Substitutions in a minibinder against a Sciscionella protein

The target is a pyridoxamine 5'-phosphate oxidase family protein from Sciscionella.

Target sequence: MSWSILRAQAPEHAERIENALTAQQHTILATVRADGSPRVSGMELDFFEGELYFGSMPGAWKGRDLDRDPRFALHNCSTLEGEMTIGDAKIAGTARRITDSAVLDRFAAWLREEQEFDPSTGFDLFGTELTEAVLIRVVGDELVFDIWKPGEGVRQTQRR

Starting binder sequence: GPILVTPDQTPAEIAQLIDDNPKDNEVVATIRFEDEDGKQKIGTIIFKMKRDANAKVTQAYFTEQPEGFDPSQFMEDLGIYVR

The two are predicted to dock like this:
Amino acid sequence: MSWSILRAQAPEHAERIENALTAQQHTILATVRADGSPRVSGMELDFFEGELYFGSMPGAWKGRDLDRDPRFALHNCSTLEGEMTIGDAKIAGTARRITDSAVLDRFAAWLREEQEFDPSTGFDLFGTELTEAVLIRVVGDELVFDIWKPGEGVRQTQRR
Amino acid sequence: GPILVTPDQTPAEIAQLIDDNPKDNEVVATIRFEDEDGKQKIGTIIFKMKRDANAKVTQAYFTEQPEGFDPSQFMEDLGIYVR
């Protein structure tokens, strides 16, 4: 899992991305269907023990998609502000099912204690590996692009 | 008692029944749905809800669902955004 690597390498970039991704309760998750076509669905993100996880209802099709093809893309939901002050956050990578019972037990305890969610009802959990993390925002009269890839760090470009 | 849903009710009507019955936390529904292969099916779902102090649904979980059903998409179709 590599959210913590992004945060260590680019703490301000990670913070801005996390703020954009958590500004609304749900993000937009893209996964791959059995026939290779895209699916979009809502996803409430779980930042747990310094990593990014996807927790979902058991048996959801987004989870079945990830079990077959772990590739995902993620975009924050728009705010209604009209300016991109928070920005557009885009993440791509792979998400793989967590089967380690120690991790699942700690996650369940965290859900109960800090998220007001009853984990005894069951959940699927996926851990993420990131290939790209992008923030696009307006600063003054410019669009500012912050682009992180593993092993390349953060690169910034601007457009008017 | 549980909120009873018939297959002729729309997602909007189901959501309204849930809102209109804020002390009822179980839904028993016969629904029409499309499976992953695009086939139309009919089946029974049973799900339970937890609500906050304002009766907003904060958690839902399914105790019965037919094969090929997507519980997460169903809740989104109701406009109920839960994990």
């Amino acid at each position: 899992m590599s959210w913590s690597i992004l945060r260590a390498q680019a703490p301000e970039h990670a913070e801005r991305i996390e703020n954009a991704l958590t500004a609304q309760q749900h993000t937009i998750l893209a996964t791959v269907r059995a026939d290779g076509s895209p699916r979009v669905s809502g996803m409430e993100l779980d930042f747990f023990e310094g990593e990014l996880y996807f927790g979902s209802m058991p048996g959801a099709w987004k989870g079945r998609d990830l079990d077959r093809d772990p590739r995902f893309a993620l975009h924050n939901c728009s705010t209604l502000e009209g300016e991109m002050t928070i920005g557009d956050a885009k993440i791509a990578g792979t998400a793989r099912r967590i089967t380690d019972s120690a991790v699942l037990d700690r996650f369940a305890a965290w859900l109960r204690e800090e998220q007001e969610f009853d984990p005894s009802t069951g959940f699927d959990l996926f851990g993420t590996e990131l290939t790209e993390a992008v923030l696009i925002r307006v600063v003054g009269d410019e669009l500012v692009f912050d682009i992180w890839k593993p092993g390349e760090g953060v690169r910034q470009t601007q457009r008017r | 008692g549980p909120i009873l849903v018939t297959p002729d009710q729309t997602p909007a009507e189901i959501a309204q029944l849930i809102d209109d019955n804020p002390k009822d936390n179980e839904v028993v529904a016969t629904i029409r749905f499309e499976d992953e292969d695009g086939k139309q099916k009919i089946g029974t779902i049973i799900f339970k809800m937890k609500r906050d102090a304002n009766a907003k649904v904060t958690q839902a979980y399914f105790t019965e669902q037919p094969e090929g059903f997507d519980p997460s998409q169903f809740m989104e179709d109701l406009g109920i955004y839960v994990r």

All structures, and all verdicts on whether binding rises, falls or holds, are computed rather than measured.

The first candidate carries R83S. The binder's terminal Arg83 forms salt bridges with target Glu44 and Asp46, hydrogen-bonds to Gln115, and lies against Glu44, Leu111 and Phe117. The predicted outcome for engagement of the target is a loss. Serine only grazes Glu44 and Phe117, probably lacking both the reach and the positive charge that this acidic patch favors.

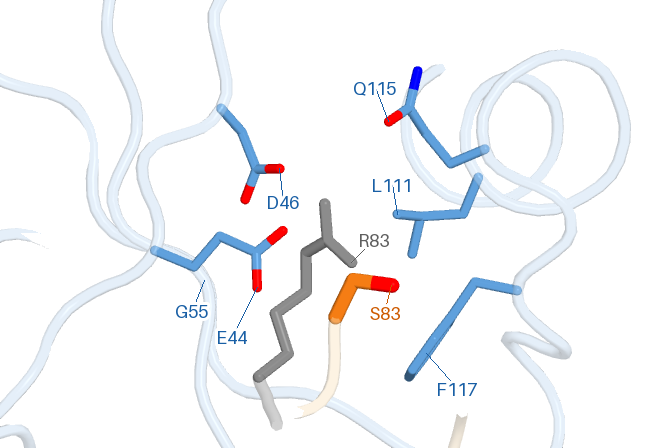
R83S, with the old side chain gray, the new one orange, and target residues including Glu44, Asp46, Gln115 and Phe117 blue. These views use one predicted model apiece and draw its polar contacts as dashes; some don't hold up in repeat predictions, and the text doesn't count them.

The next candidate combines E36L and K56Q, both in loops. Binder Glu36 rests on target Trp61 and pairs with Arg39 and Arg68, though it lies near the like-charged Asp65; binder Lys56 brushes target Gln25. For this binder, the pair is predicted to hinder binding. Leu36 lies against target Trp61 and Arg64, while Gln56 makes no lasting contact. The lost salt bridges may be responsible, but the two substitutions are not separated.

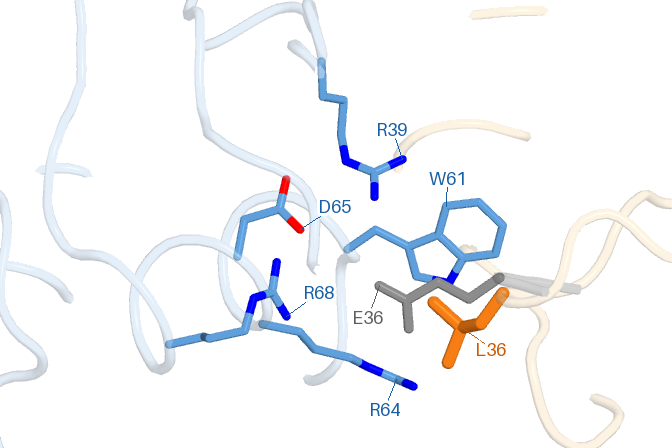
E36L beside target Arg39, Trp61, Arg64, Asp65 and Arg68.

Y61R replaces a tyrosine on the binder's fourth strand that rests against target Thr121. In the model, it reduces binding. Arginine still meets Thr121, but binder Lys50 loses its hold on target Asp118 and binder Gln59 its hydrogen bond to Thr121. New loop contacts with target Ala60 and Trp61 apparently fail to compensate.

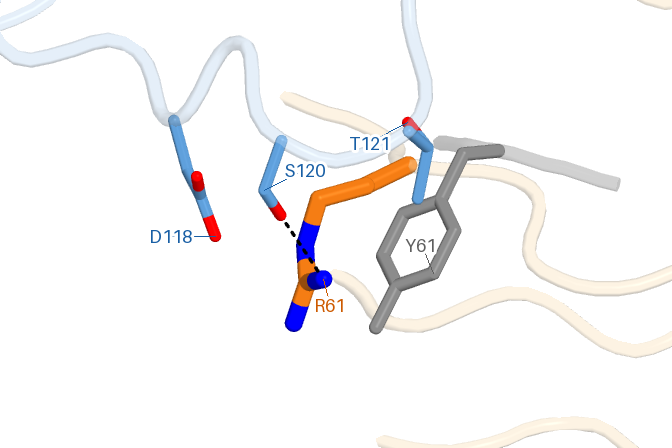
Y61R beside target Asp118, Ser120 and Thr121.

A53K alters a binder loop residue with no persistent target contact. Applied to the parent sequence, meaning the best design so far, it is predicted to be about binding-neutral and is not kept. Lysine also stays clear of the target, which likely explains the indifference.

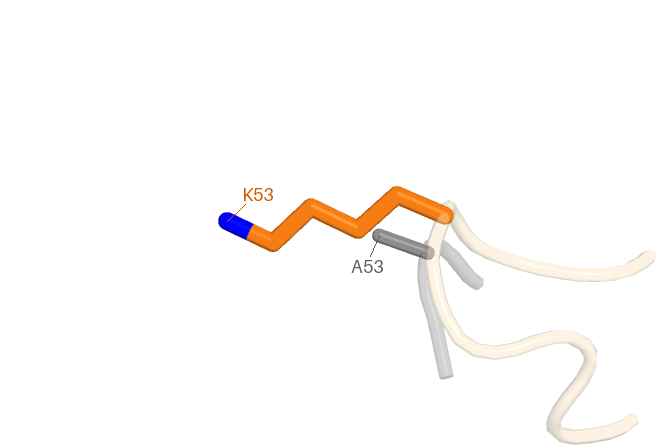
A53K, with no target residue near enough to be drawn.

K50Y and V82N come together. Binder Lys50, on the third strand, lies against target Asp118 in a salt bridge, and the backbone of binder Val82 hydrogen-bonds to target His26. Against the parent sequence, predicted binding is stronger, and this candidate becomes the parent. Tyr50 rests on Asp118 and hydrogen-bonds to it, while Asn82 only skims target Met57 and Phe117. Binder Glu36 loses its bridge to target Arg39, and binder Arg83 leaves target Leu111. A rigid ring bearing a hydroxyl may suit Asp118 better than a flexible lysine, although the gain belongs to the pair.

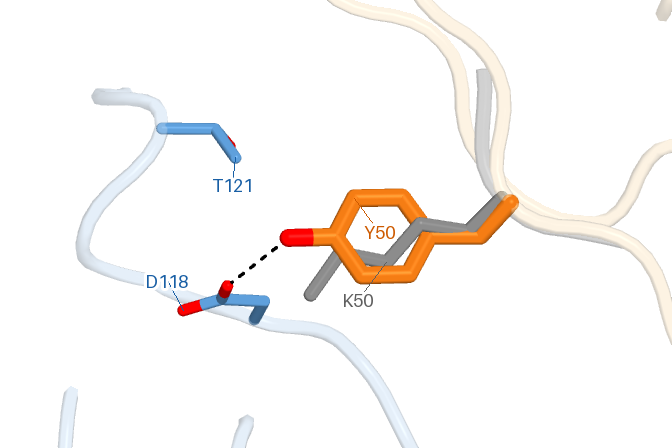
K50Y beside target Asp118 and Thr121.

M75F changes a methionine in the binder's second helix that lies against target Met57. Computed binding after the substitution is weaker. Phenylalanine keeps the same partner, so the contacts do not explain the loss; a flexible chain may simply fit better.

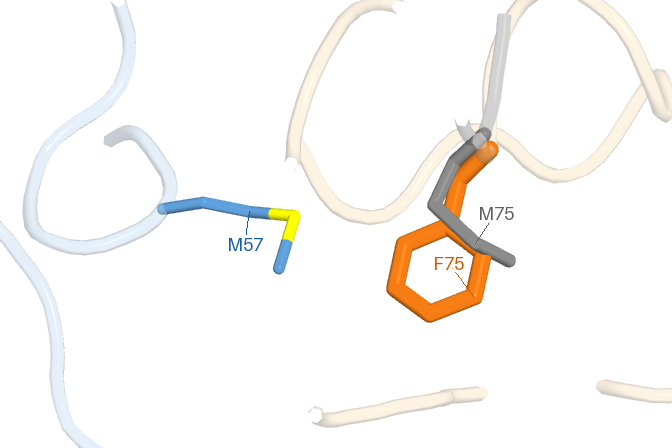
M75F beside target Met57.

D70V replaces a binder loop aspartate that rests on target Trp61 and hydrogen-bonds to its backbone. The predicted outcome is a large loss of engagement. The binder can no longer be placed reliably on the target, so no new contacts can be described. Valine's side chain cannot accept a hydrogen bond, which may remove an anchor for the loop.

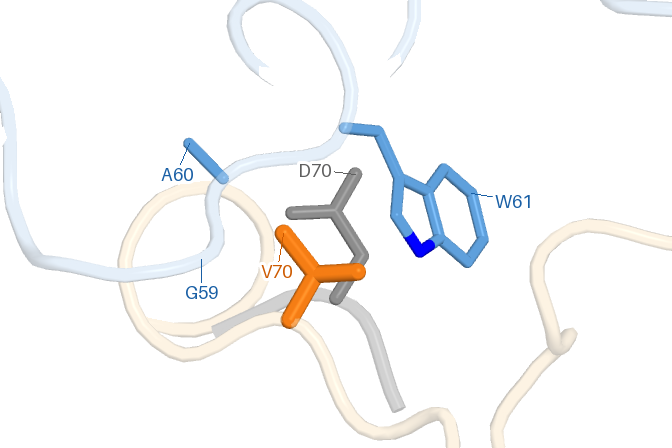
D70V with target Gly59, Ala60 and Trp61.

G68M adds a side chain where the same binder loop lightly touches target Trp61. For this binder, it is modelled as roughly binding-neutral, and the parent stands. Methionine makes equally marginal contact, suggesting room for bulk but little to gain from it.

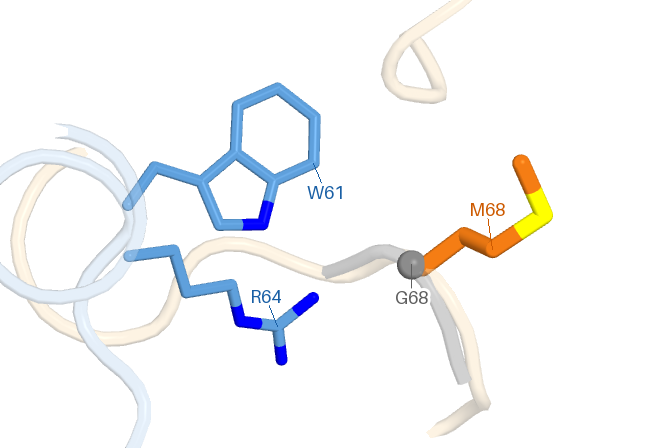
G68M beside target Trp61 and Arg64.

F69V shrinks the neighboring binder residue, which in the current parent only grazes target Trp61 and Arg64. It does not appreciably alter predicted binding and is not adopted. Valine still brushes Trp61, although binder Glu36 slips off that residue. The phenyl ring appears dispensable.

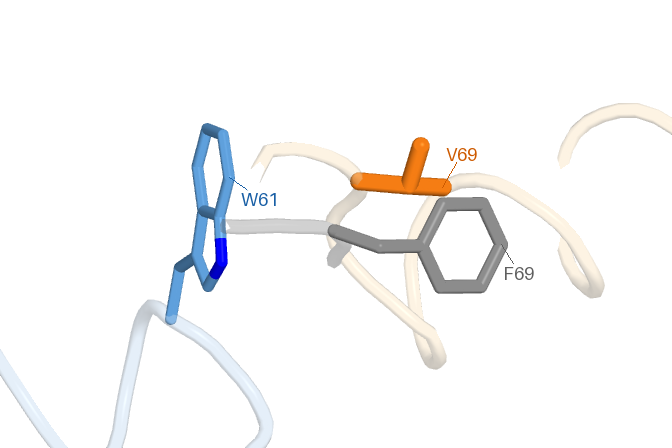
F69V beside target Trp61.

Another candidate joins Y61R with E76D. Binder Tyr61 contacts target Thr121, while Glu76, in the binder's second helix, rests on target Ser41 and hydrogen-bonds to the Gly42 backbone. Applied to the parent sequence, the pair strongly disfavors modelled binding. Arg61 holds no stable contact, and Asp76, a methylene shorter than glutamate, scarcely reaches Gly42. Binder Tyr50 and Pro71 also disengage from target Asp118 and Gly59, respectively. Since Y61R was already unfavorable in the starting design, the share due to E76D is uncertain.

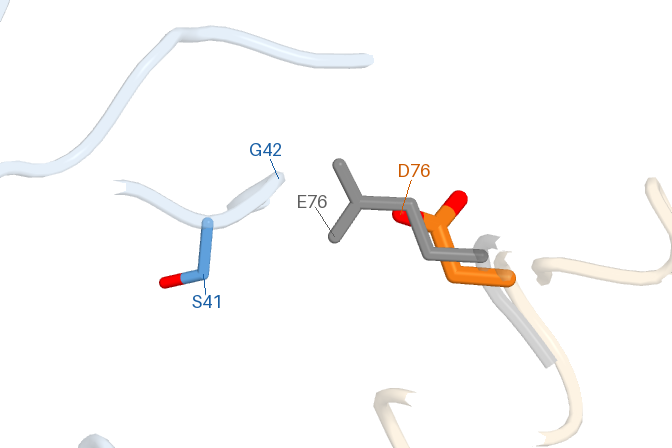
E76D beside target Ser41 and Gly42.

E34L and Y61S change binder Glu34, a second-strand residue that skims target Trp61, and binder Tyr61, the partner of target Thr121. Relative to the parent sequence, predicted binding is far weaker. Leu34 remains peripheral and Ser61 still meets Thr121. Elsewhere the binder's loop gains contacts, but its Pro71, Ser72 and Arg83 lose packing against target Gly59, Ala60 and Glu44, respectively. Removing the ring may shift how the binder sits, though E34L could contribute.

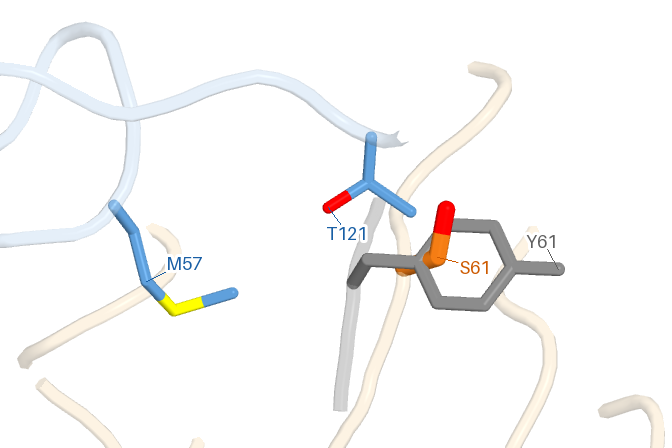
Y61S beside target Met57 and Thr121.

Y61F removes only the hydroxyl from the binder tyrosine lying against target Thr121. Computed binding afterward is about the same, and the parent keeps tyrosine. Phenylalanine preserves the contact. Taken with the arginine and serine candidates, this suggests that the aromatic ring is the useful feature.

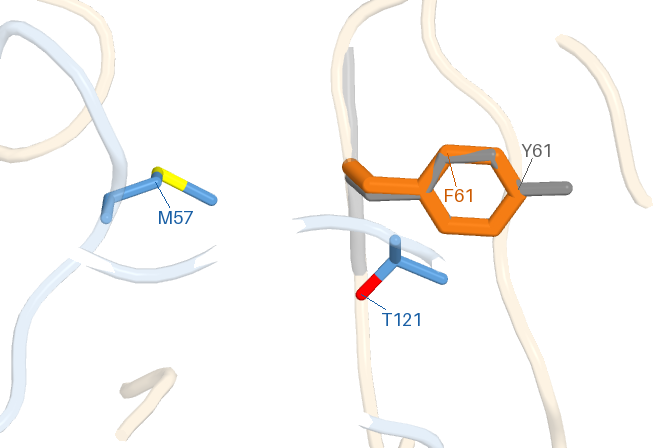
Y61F beside target Met57 and Thr121.

D24S accompanies the reversion Y50K. Binder Asp24 sits in a loop without lasting target contact, while binder Tyr50 rests on and hydrogen-bonds to target Asp118. The predicted outcome for engagement is a loss. Ser24 stays out of contact, and Lys50 restores the salt bridge to Asp118. This supports a preference for tyrosine even over a complementary charge, although an indirect effect of D24S is not excluded.

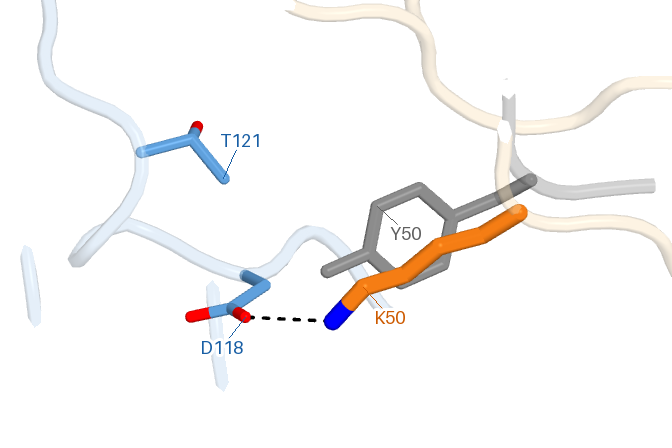
Y50K beside target Asp118 and Thr121.

E36D shortens the binder glutamate that lies on target Trp61 near Asp65. For this binder, it is expected to be about binding-neutral and is not carried forward. Aspartate keeps the Trp61 contact and forms a salt bridge with target Arg39. The ion pair seems to add little, perhaps because it barely repays the cost of displacing water.

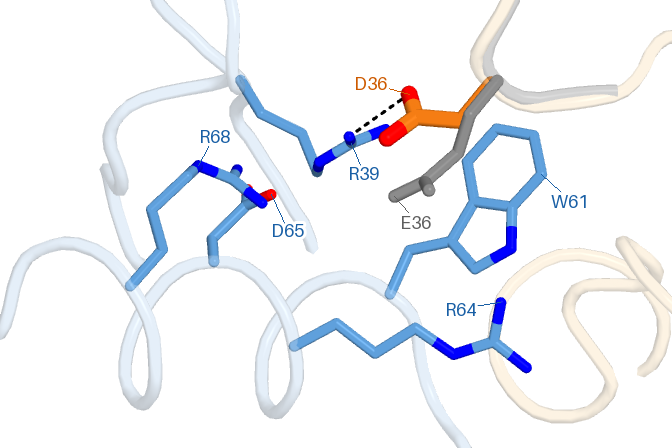
E36D beside target Arg39, Trp61, Arg64, Asp65 and Arg68.

Q59M replaces a glutamine on the binder's fourth strand that lies against target Phe117 and Asp118 and hydrogen-bonds to Thr121 and the Asp118 backbone. In the model, it sharply reduces binding. Methionine retains only Phe117, and binder Tyr50 also loses Asp118, despite new contacts around target Pro58, Ala60 and Trp61. The two side chains are similar in size, so the amide's hydrogen bonds probably secure this region.

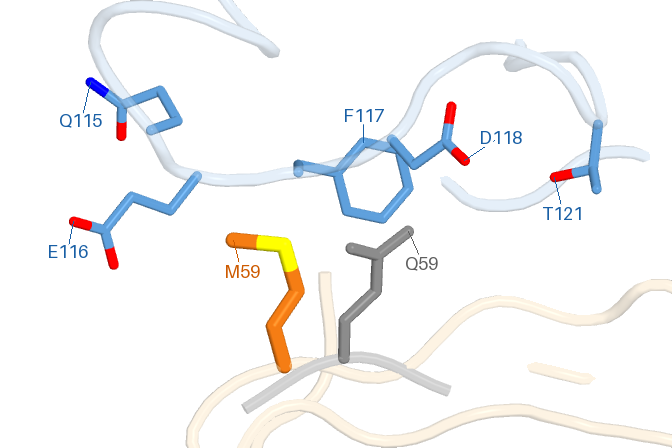
Q59M beside target Gln115, Glu116, Phe117, Asp118 and Thr121.

D70G is paired with R83L. Binder Asp70 rests on target Trp61 and bonds to its backbone. Binder Arg83 now bridges to target Glu44 and Asp46, lies against Gly55, Ser56 and Phe117, and bonds through its backbone to Lys62. Applied to the parent sequence, the pair disfavors predicted binding. Gly70 hardly meets Trp61, while Leu83 rests on Gly55 and makes a backbone hydrogen bond with target Met57. The lost polar side chains plausibly outweigh new binder contacts with target Trp61 and Arg64. The loss is milder than with D70V, so valine's branched shape may have carried its own penalty.

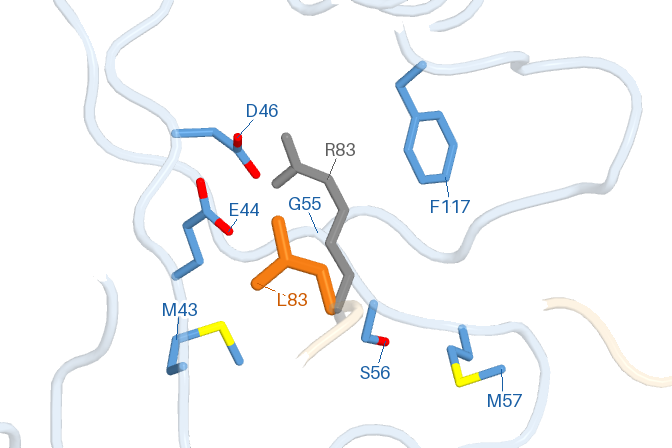
R83L beside target residues including Glu44, Asp46, Gly55, Met57 and Phe117.

E36Y places an aromatic residue where binder Glu36 lies on target Trp61, close to the negative charge of Asp65. Compared with the parent sequence, predicted binding is stronger, and this candidate becomes the parent. Tyr36 rests against target Trp61 and Arg64 and hydrogen-bonds to Arg68 and to both the side chain and backbone of Asp65. Tyrosine probably succeeds by removing repulsion while combining a broad packing surface with a polar tip, a combination that neither leucine nor aspartate offers.

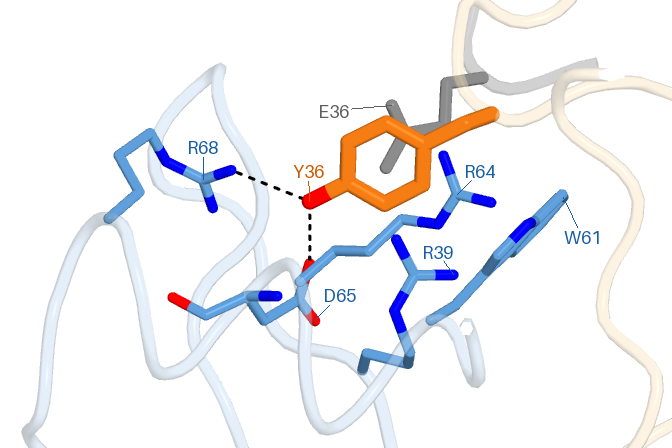
E36Y beside target Arg39, Trp61, Arg64, Asp65 and Arg68.

Y36E is combined with N82T. Binder Tyr36 engages target Trp61, Arg64, Asp65 and Arg68, whereas binder Asn82 has no persistent partner. Computed binding after these substitutions is weaker. Glu36 keeps only the Trp61 contact and again faces Asp65, and Thr82 merely brushes target His26 and Met57. Because E36Y was favorable alone, its reversal is the likelier cause.

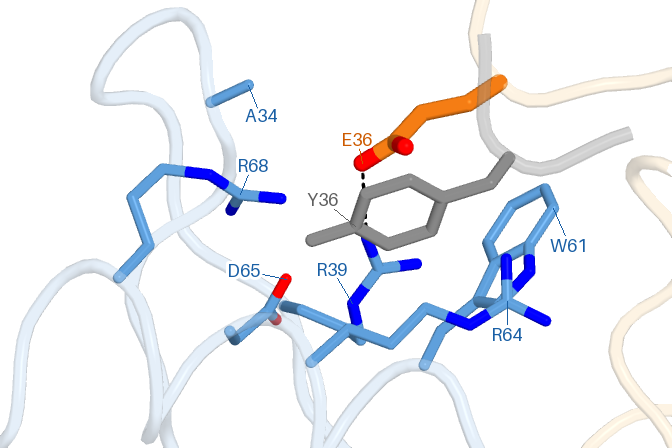
Y36E beside target residues including Trp61, Arg64, Asp65 and Arg68.

The best design overall carries E36Y, K50Y and V82N. It is predicted to bind far better than the starting design, and its interface is modelled with confidence.

Final binder sequence: GPILVTPDQTPAEIAQLIDDNPKDNEVVATIRFEDYDGKQKIGTIIFKMYRDANAKVTQAYFTEQPEGFDPSQFMEDLGIYNR

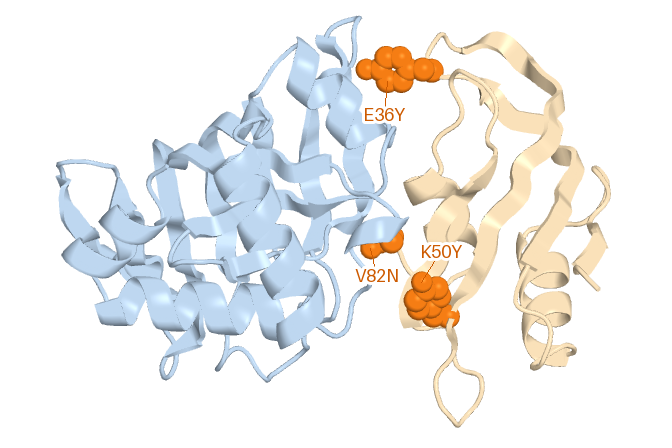
The whole final complex, with the target pale blue, the binder pale orange, and side chains that differ from the start as orange spheres.

Against this target, the predictions favor side chains that pack and hydrogen-bond at once. Binder position 36 prefers tyrosine, facing target Trp61, Arg64, Asp65 and Arg68. Position 50 appears to prefer tyrosine against target Asp118, though that evidence comes from paired substitutions. The binder's Gln59 amide, directed at target Asp118 and Thr121, and its Asp70 carboxylate, at the target Trp61 backbone, are the costliest to replace singly. Binder Arg83 supplies a long cation for target Glu44 and Asp46.

The predictions also favor an aromatic ring at binder position 61 against target Thr121, methionine over phenylalanine at 75 against target Met57 and, less certainly, glutamate at 76 to reach target Gly42. Binder positions 53, 68 and 69 tolerate the substitutions tried without benefit. The models argue against trading polar anchors for hydrophobic or very small residues, removing the ring at binder position 61, and assuming that an added salt bridge must help.